# A nanobody for a Mu-like prophage FluMu protein

The target is the Mu-like prophage FluMu N-terminal domain-containing protein from Stappiaceae, possibly just one domain of it.

Target sequence: MTTASKTKATATKSAPAQSEADQPKMALRITAKPSGGFRRCGVHHPAEQVDHPEGRFSAAQIRTLKSEANLVVHEL

Starting nanobody, numbered sequentially along the chain: DVQLQESGGGLVQAGGSLRLSCAASGSVNDLQQIGWWRQAPGKEREFVARIYYGIHRSLADSVKGRFTISIDSAENTLALQMNRLKPEDTAVYYCFAYYLREYWGQGTQVTVSS

A model of the two together, with the target as the first chain:
Amino acid sequence: MTTASKTKATATKSAPAQSEADQPKMALRITAKPSGGFRRCGVHHPAEQVDHPEGRFSAAQIRTLKSEANLVVHEL
Amino acid sequence: DVQLQESGGGLVQAGGSLRLSCAASGSVNDLQQIGWWRQAPGKEREFVARIYYGIHRSLADSVKGRFTISIDSAENTLALQMNRLKPEDTAVYYCFAYYLREYWGQGTQVTVSS
Repeated sequence: MTTASKTKATATKSAPAQSEADQPKMALRITAKPSGGFRRCGVHHPAEQVDHPEGRFSAAQIRTLKSEANLVVHEL
Repeated sequence: DVQLQESGGGLVQAGGSLRLSCAASGSVNDLQQIGWWRQAPGKEREFVARIYYGIHRSLADSVKGRFTISIDSAENTLALQMNRLKPEDTAVYYCFAYYLREYWGQGTQVTVSS
């Protein structure tokens, strides 16, 4: 657990402490191709890999995301 | 980067209620995690409640049934409704977000008097 030092400033890169039982099951892995990211299906997708849980996107949205040329999408 | 600003802290009598808010600079729907941690004097910062990916809520056992966490998408804010407050809930409450890395607010003091 880390403490911010009293500013509205940027974060550190350390991961937060967590309980494994606390985390949802991940279903979809998305990376945007543009370096500034890409917004699709209501979410801004960064150029870094992000995993999304079951239920975050509908079946139709998943089809849209998988067909989007600006995104690399893998089902998990 | 994400900027977080807490509000709603204050002094309240035991048994009372208080509602904390956290305003975020970016869309809360883009965040991997957003939530609340607290730190009492002389203790380590401890988890209170969080929402994963806008849909999965988790609360610490010590606050279940008394605290509720929610997102107001229209106002782009995170809220913590605190009911049946106890003196042991006295702490600085920090808004926390995770989007590729950690982001923390400055904290807001909650004091529960007997």

All structures and outcomes here are computed predictions, not laboratory measurements.

## Binder position 53 and the surrounding loops

Problem: How does Y53F/R57T stack up against the starting design on predicted binding?

Solution: Ahead of it, becoming the incumbent on which later mutants build. In CDR2, Tyr53 packs against target Met26, Asp51, Pro53 and Arg56 and hydrogen-bonds to the Asp51 backbone. Phe53, lacking the hydroxyl, gives up Asp51. In a shifted pose it adds target Val50 and His52 and a backbone hydrogen bond to Arg56. This patch may suit a nonpolar ring, though R57T, without steady contact before or after, could also contribute.

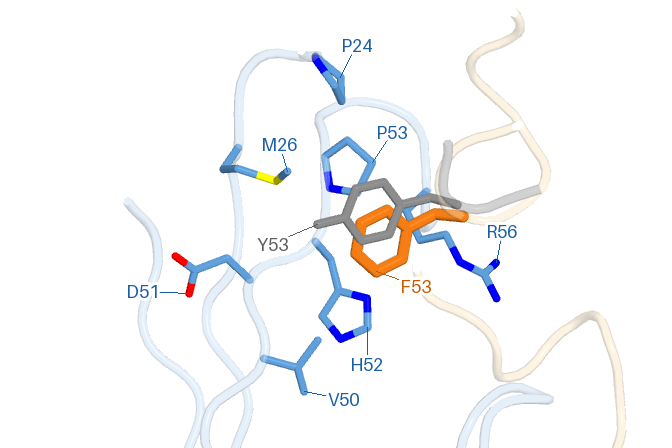
Y53F is shown with target Met26, Asp51, Pro53 and Arg56, the old side chain gray, the new one orange and target residues blue. In every panel, a dashed line is a polar contact in that particular model; the text follows the consensus of the predictions, so the two can differ.

Problem: Is N29D/F53L expected to hold the target as well as the incumbent?

Solution: No, far less well, and it has no reliable pose. Asn29 in CDR1 bonds to target Arg56 through the backbone, which aspartate could also supply. Leucine is hydrophobic but lacks the broad, flat face of Phe53, making it the likelier culprit.

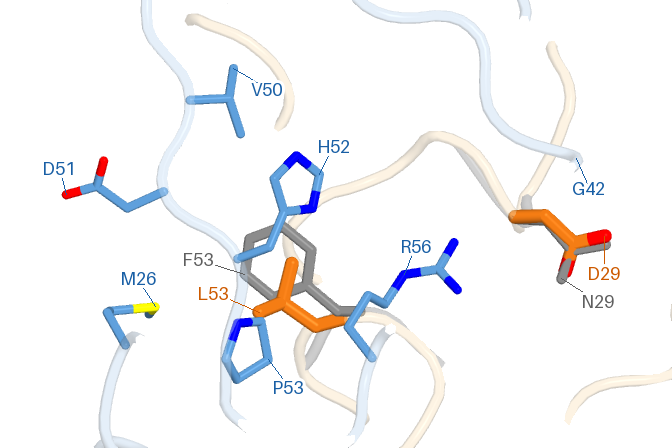
N29D/F53L is laid onto the earlier pose near target Met26, Pro53 and Arg56.

Problem: Is D30E/Y52G/L100M/E102Q predicted to bind more tightly or more loosely?

Solution: Far more loosely, with no dependable placement. Binder Asp30 forms a salt bridge with target Arg39, packs against target His44 and hydrogen-bonds to its backbone; glutamate keeps the charge but may overreach. Glycine removes the Tyr52 packing against target Gln23 and Pro24. In CDR3, Leu100 rests on target Pro46 and Glu48, while Glu102 only grazes the target. The blame cannot be divided.

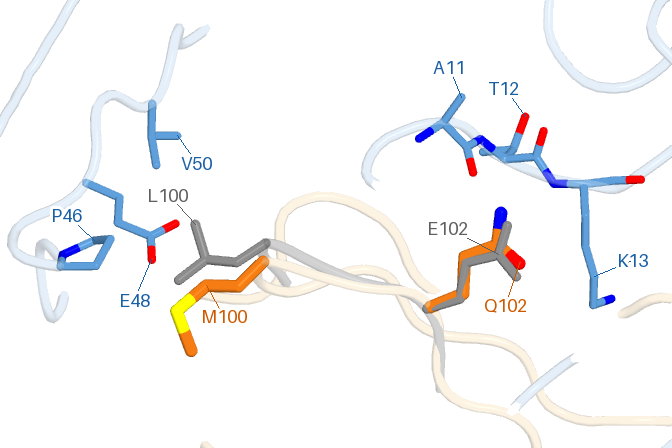
L100M/E102Q is laid onto the earlier pose with target Thr12, Lys13, Pro46 and Glu48.

Problem: Does F53L/L100D help or harm predicted binding?

Solution: It harms it greatly, leaving the pose uncertain. Binder position 53 again loses its ring, and aspartate replaces the hydrophobic Leu100 beside target Pro46 and Glu48. There it would offer little packing and might repel the glutamate.

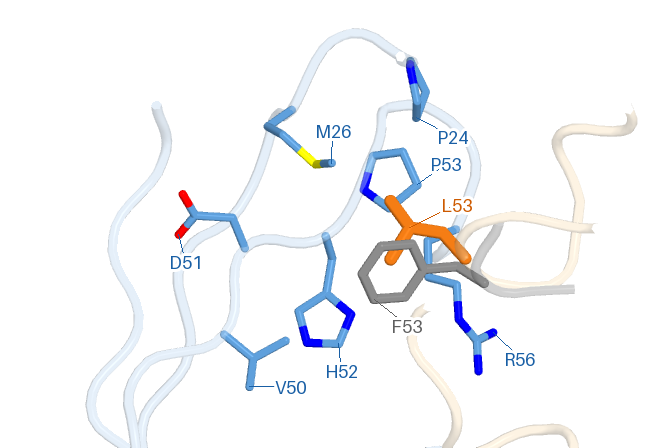
F53L is laid onto the earlier pose among target Met26, Val50, His52 and Pro53.

## CDR2 and the binder's aromatic side chains

Problem: Where does Y52F/Y98S stand against the incumbent on predicted binding?

Solution: Behind it, without a trustworthy pose. Phenylalanine keeps the ring that binder Tyr52 sets against target Gln23 and Pro24, and Tyr98 in CDR3 has no steady target contact to lose. The contacts do not explain this decline.

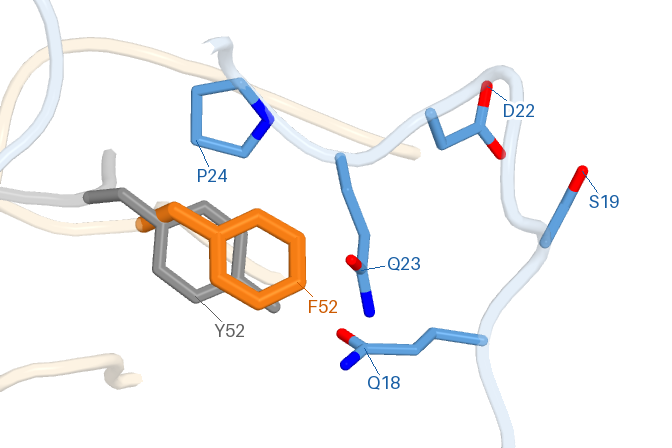
Y52F appears beside target Asp22, Gln23 and Pro24.

Problem: Does R50G/I55L preserve the modelled hold on the target?

Solution: No, it weakens sharply, and no convincing pose emerges. Binder Ile55 packs against target Pro53, Gly55 and Arg56, and leucine's different branching may fit less well. Binder Arg50 merely brushes the target around Ser19 and Asp22, but a flexible glycine could unsettle the start of CDR2.

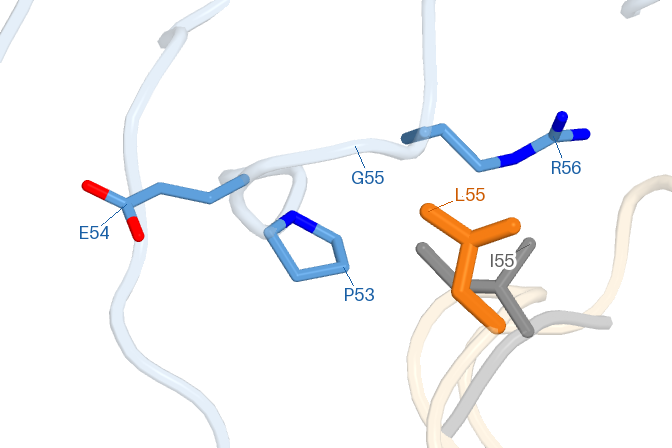
I55L is laid onto the earlier pose against target Pro53, Gly55 and Arg56.

Problem: Is the computed binding of F53W/Y99A tighter or looser than the incumbent's?

Solution: Looser, and its placement is unclear. Tryptophan may be too bulky for the space Phe53 fills by target Met26 and Pro53. In CDR3, alanine can replace neither the hydrogen bond from Tyr99 to target His44 nor its packing on target Pro46. Either mutation could be responsible.

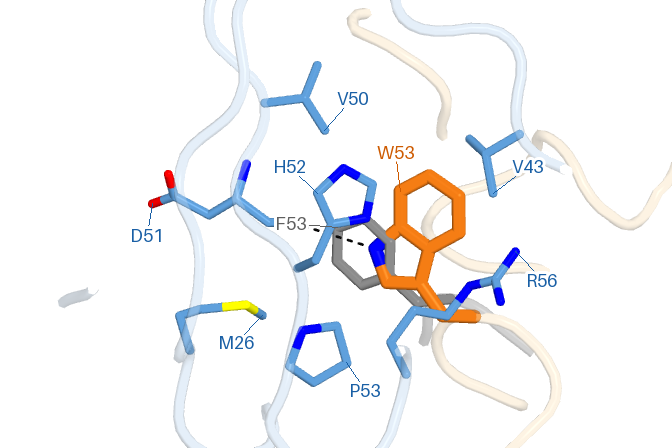
F53W is shown among target Met26, Val50, His52 and Pro53.

Problem: Is D30N/R50K/Y52R/F53L predicted to help or harm?

Solution: It harms substantially, and the model finds no reliable pose. Neutral Asn30 cannot form the salt bridge to target Arg39. CDR2 loses the rings that meet target Pro24 and Pro53, although its barely engaged position 50 stays positive. Every F53L mutant so far falls well behind, but always with other mutations present.

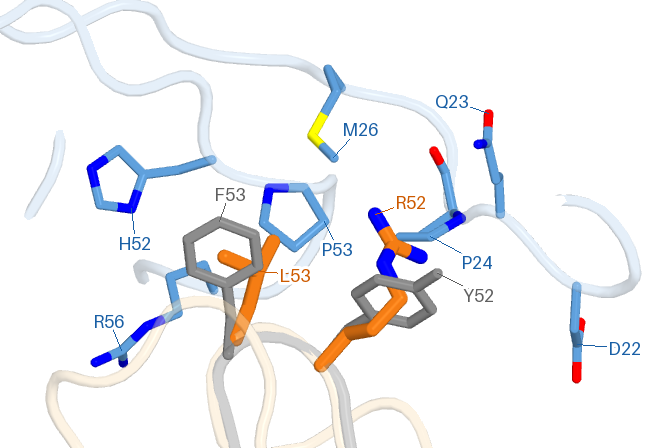
Y52R/F53L is laid onto the earlier pose with target Gln23, Pro24, Met26 and Pro53.

Problem: How does Y52F/Y98N compare with the incumbent on predicted binding?

Solution: It trails, with an uncertain pose. As with Y52F/Y98S, the ring facing target Gln23 and Pro24 loses its hydroxyl, and binder Tyr98 becomes small and polar. The matching outcomes cannot separate these changes, and no lost contact accounts for them.

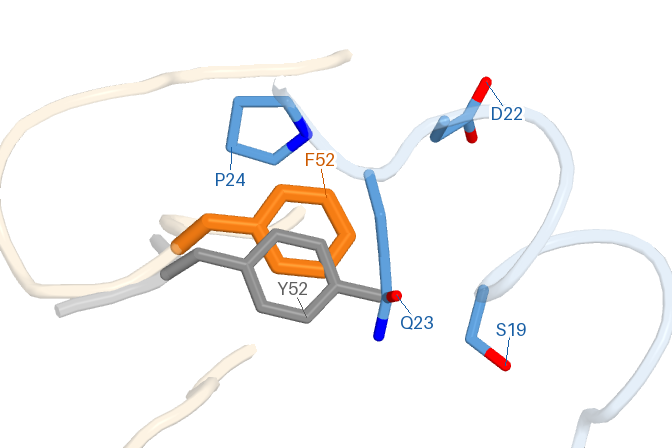
Y52F is drawn with target Ser19, Gln23 and Pro24.

Problem: Should N29S/Q32Y/Y98N/E102P hold on as well as the incumbent, according to the model?

Solution: No, less well, and without a dependable pose. Serine could keep the backbone bond from binder position 29 to target Arg56, but tyrosine adds bulk where Gln32 of CDR1 meets target Val50. Binder Tyr98 and Glu102 have little target contact, though proline may distort CDR3.

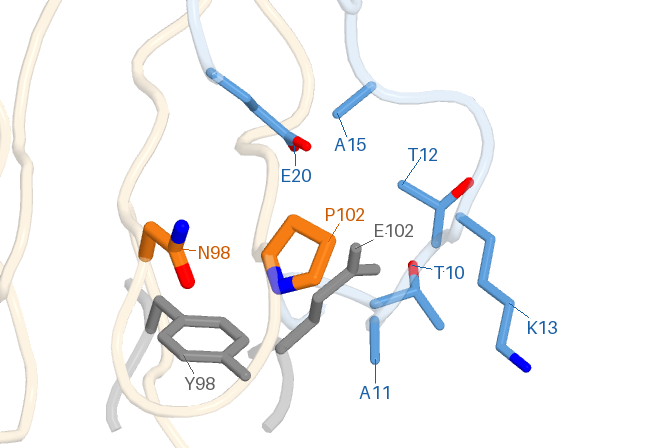
Y98N/E102P is shown with target Thr12, Lys13, Ala15 and Glu20.

## The binder face opposite target Pro24 and Pro53

Problem: Is Y52M/G54M/H56L/F96S expected to bind more tightly or more loosely?

Solution: More tightly, and all four mutations carry forward. In CDR2, Met54 reaches target Arg56, where glycine had no steady contact. Leu56 packs against both target Pro24 and Pro53, whereas His56 met only Pro24. Met52 just skims Pro24, and binder position 96 has no steady contact either way.

As the pose shifts, binder Tyr99 gains a hydrogen bond to the target's His44 backbone, while Phe53 loses packing on target His52 and Arg56. Nonpolar side chains plausibly suit the proline rings and the arginine's hydrocarbon stem, but no single mutation can claim the gain.

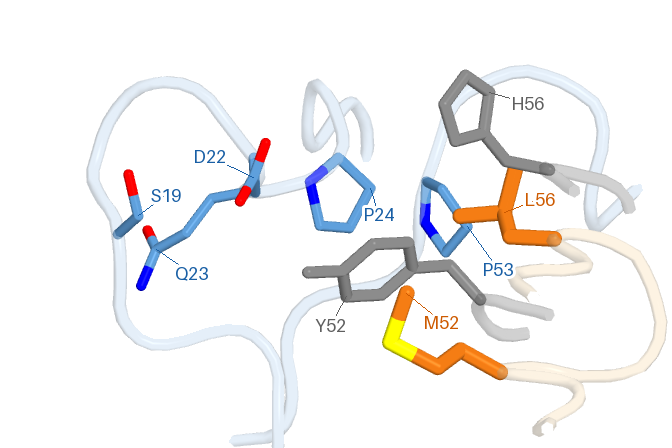
Y52M/H56L is shown with target Gln23, Pro24 and Pro53.

Problem: What does F53M/L56F do to predicted binding?

Solution: It does severe harm, and no credible pose remains. Flexible methionine replaces the binder ring lying against target Met26 and Pro53, while a larger phenylalanine replaces Leu56 by target Pro24 and Pro53. Both are still hydrophobic, which suggests that shape matters too.

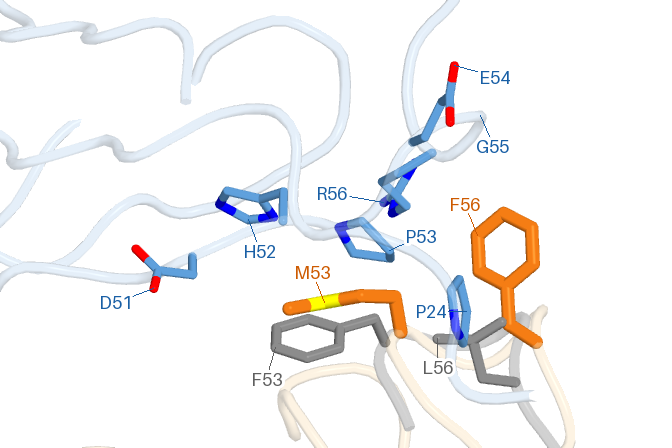
F53M/L56F appears with target Pro24, His52, Pro53 and Arg56.

Problem: How does D30M/R50K measure up on predicted binding?

Solution: It falls far behind and cannot be placed reliably. Methionine has no carboxylate to pair with target Arg39 or bond to the target's His44 backbone. That seems the larger loss, since binder Arg50 only grazes target Ala15 and Pro16, though R50K is never tested alone.

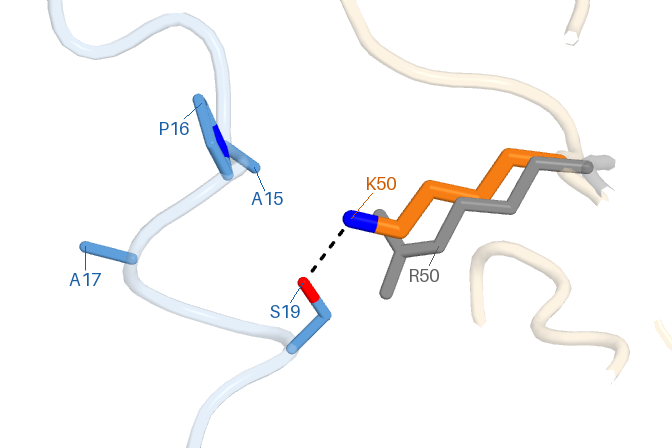
R50K is drawn near target Ala15, Pro16, Ala17 and Ser19.

Problem: Is S58T/Y98R predicted to hold the target as well as the incumbent?

Solution: Yes, and even better, so it becomes the incumbent. The pose shifts, but neither position 58 in CDR2 nor position 98 in CDR3 touches the target steadily, before or after. The contacts leave the gain unexplained. It does show that binder position 98 need not be aromatic.

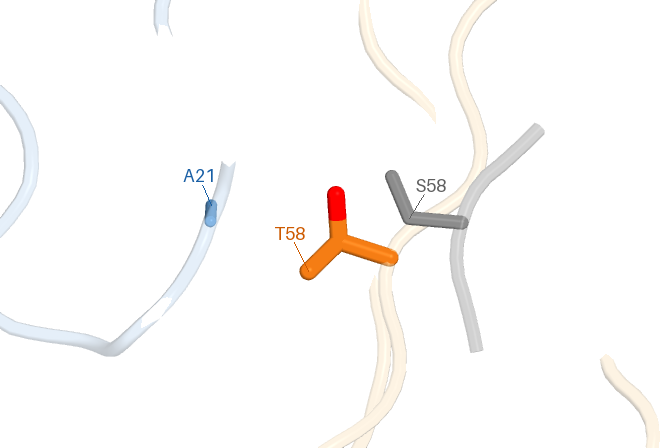
S58T is shown near target Ala21.

## CDR1 and the edges of the interface

Problem: Does the model have N29A/Q32Y/L100V/E102Q binding more tightly or more loosely?

Solution: Much more loosely. Ala29 keeps the backbone bond to target Arg56, and Tyr32 retains target Val50 while adding a hydrogen bond to target Glu48. However, the shorter Val100 loses target Pro46 and scarcely reaches Glu48. Binder position 102 stays uninvolved. In the shifted pose, binder Met52 and Phe53 lose packing on target Pro24 and Asp51, respectively. The added hydrogen bond apparently cannot make up for these losses.

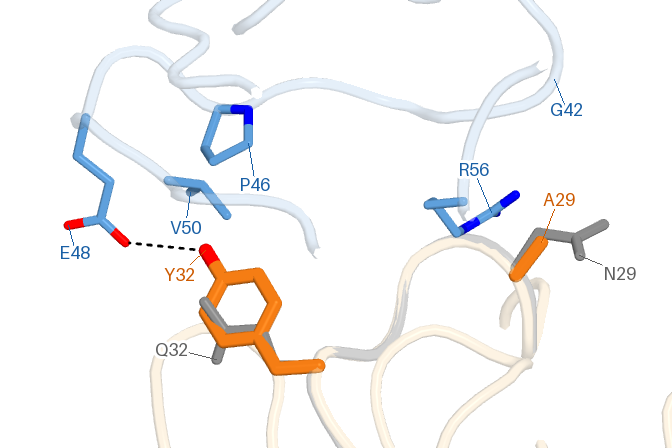
N29A/Q32Y is shown with target Glu48, Val50 and Arg56, the old binder laid onto the new pose.

Problem: Does S27N/D30G/F53D/L56F help or harm computed binding?

Solution: It harms it badly, leaving no trustworthy pose. Ser27 in CDR1 only brushes target Arg39, but glycine at binder position 30 removes the salt bridge to it. Asp53 brings negative charge where a ring packed against target Met26, Asp51, His52 and Pro53, and Phe56 may crowd the target's prolines. Several of these changes could be costly.

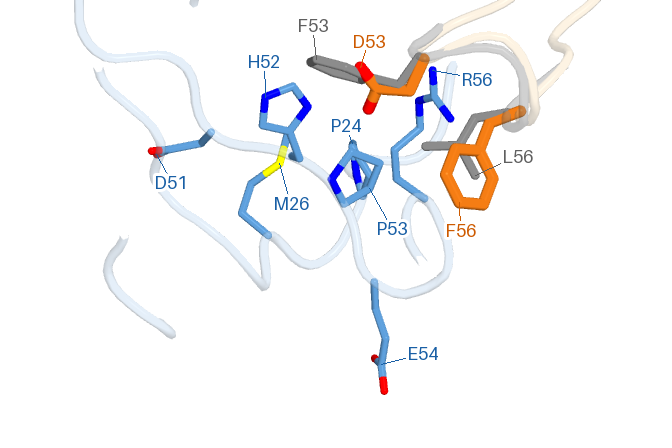
F53D/L56F is laid onto the earlier pose with target Pro24, Met26, Asp51 and Pro53.

Problem: How does M52N/E102Q fare against the incumbent on predicted binding?

Solution: Roughly level, so the incumbent stays. Binder Met52 packs against target Pro24, whereas Asn52 makes no steady contact, and binder position 102 makes none in either form. The Met52 contact seems dispensable, though this mutant takes a different pose, which blurs the comparison.

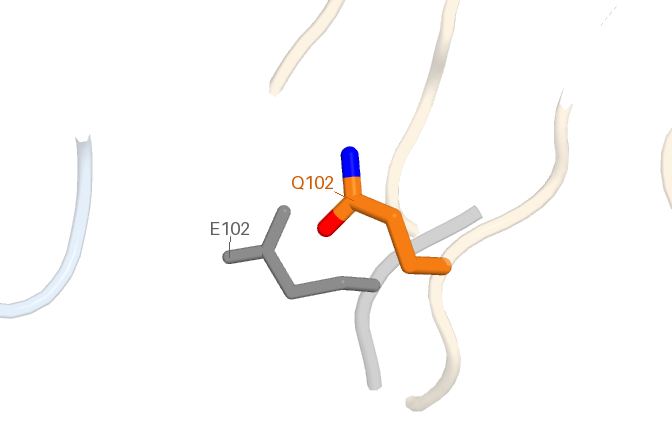
E102Q is shown with no target residue close enough to draw.

Problem: Is N29D/R50Q/I55V/L100V expected to keep the incumbent's hold?

Solution: No, it holds far less well, in a shifted pose. Asp29 keeps the backbone bond to target Arg56, and this time Val100 still packs on target Pro46 and Glu48. Gln50 loses only glancing contacts. The clearest change is at binder position 55, where isoleucine covers target Pro53, Gly55 and Arg56 but valine only grazes Gly55. That lost packing is a plausible, unproven cause.

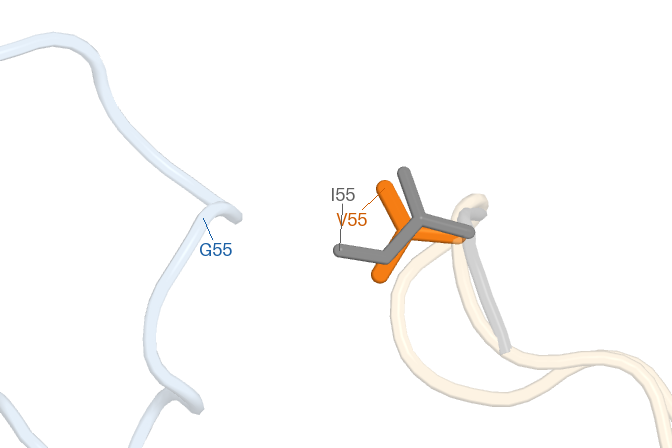
I55V is shown beside target Gly55, the old binder laid onto the new pose.

## What the target wants

The best design combines Y53F/R57T, Y52M/G54M/H56L/F96S and S58T/Y98R. It is predicted to bind far better than the starting nanobody, with moderate confidence in the modelled interface.

Final sequence: DVQLQESGGGLVQAGGSLRLSCAASGSVNDLQQIGWWRQAPGKEREFVARIMFMILTTLADSVKGRFTISIDSAENTLALQMNRLKPEDTAVYYCSARYLREYWGQGTQVTVSS

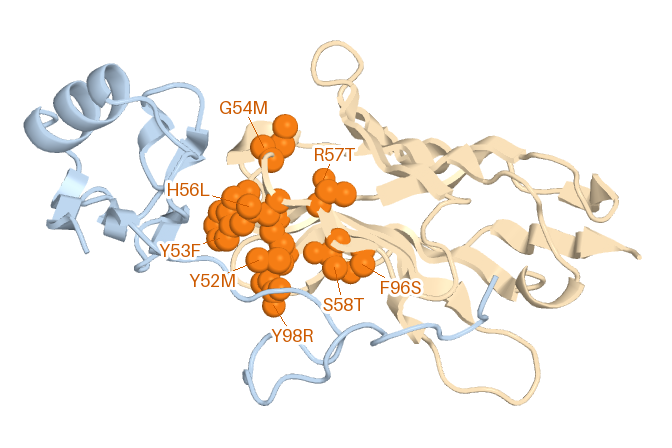
The final complex shows the target in pale blue, the binder in pale orange and side chains that differ from the start as orange spheres.

The predictions favor a closely fitted, nonpolar CDR2. Binder Phe53 lies against target Met26 and the strand from Asp51 to Pro53. Binder Met54, Ile55 and Leu56 between them cover target Pro24, Pro53, Gly55 and Arg56.

They also favor aspartate at binder position 30, for target Arg39 and His44. In CDR3 they favor Tyr99, which hydrogen-bonds to His44, and Leu100, which packs on target Pro46 and Glu48. Binder position 29 contributes through its backbone, and Gln32 meets target Val50. Binder positions 52 and 102 look more tolerant. Framework Asp61 lies near target Glu20, a possible repulsion that remains untested.

The predictions argue against replacing binder Asp30, Phe53 or Ile55, even with similar residues, and against enlarging Gln32 or Leu56 or shrinking Tyr99 or Leu100. Every mutant that replaces binder Arg50 also falls far behind, despite its light contacts. Because mutations always come in groups, these preferences are inferences rather than isolated effects.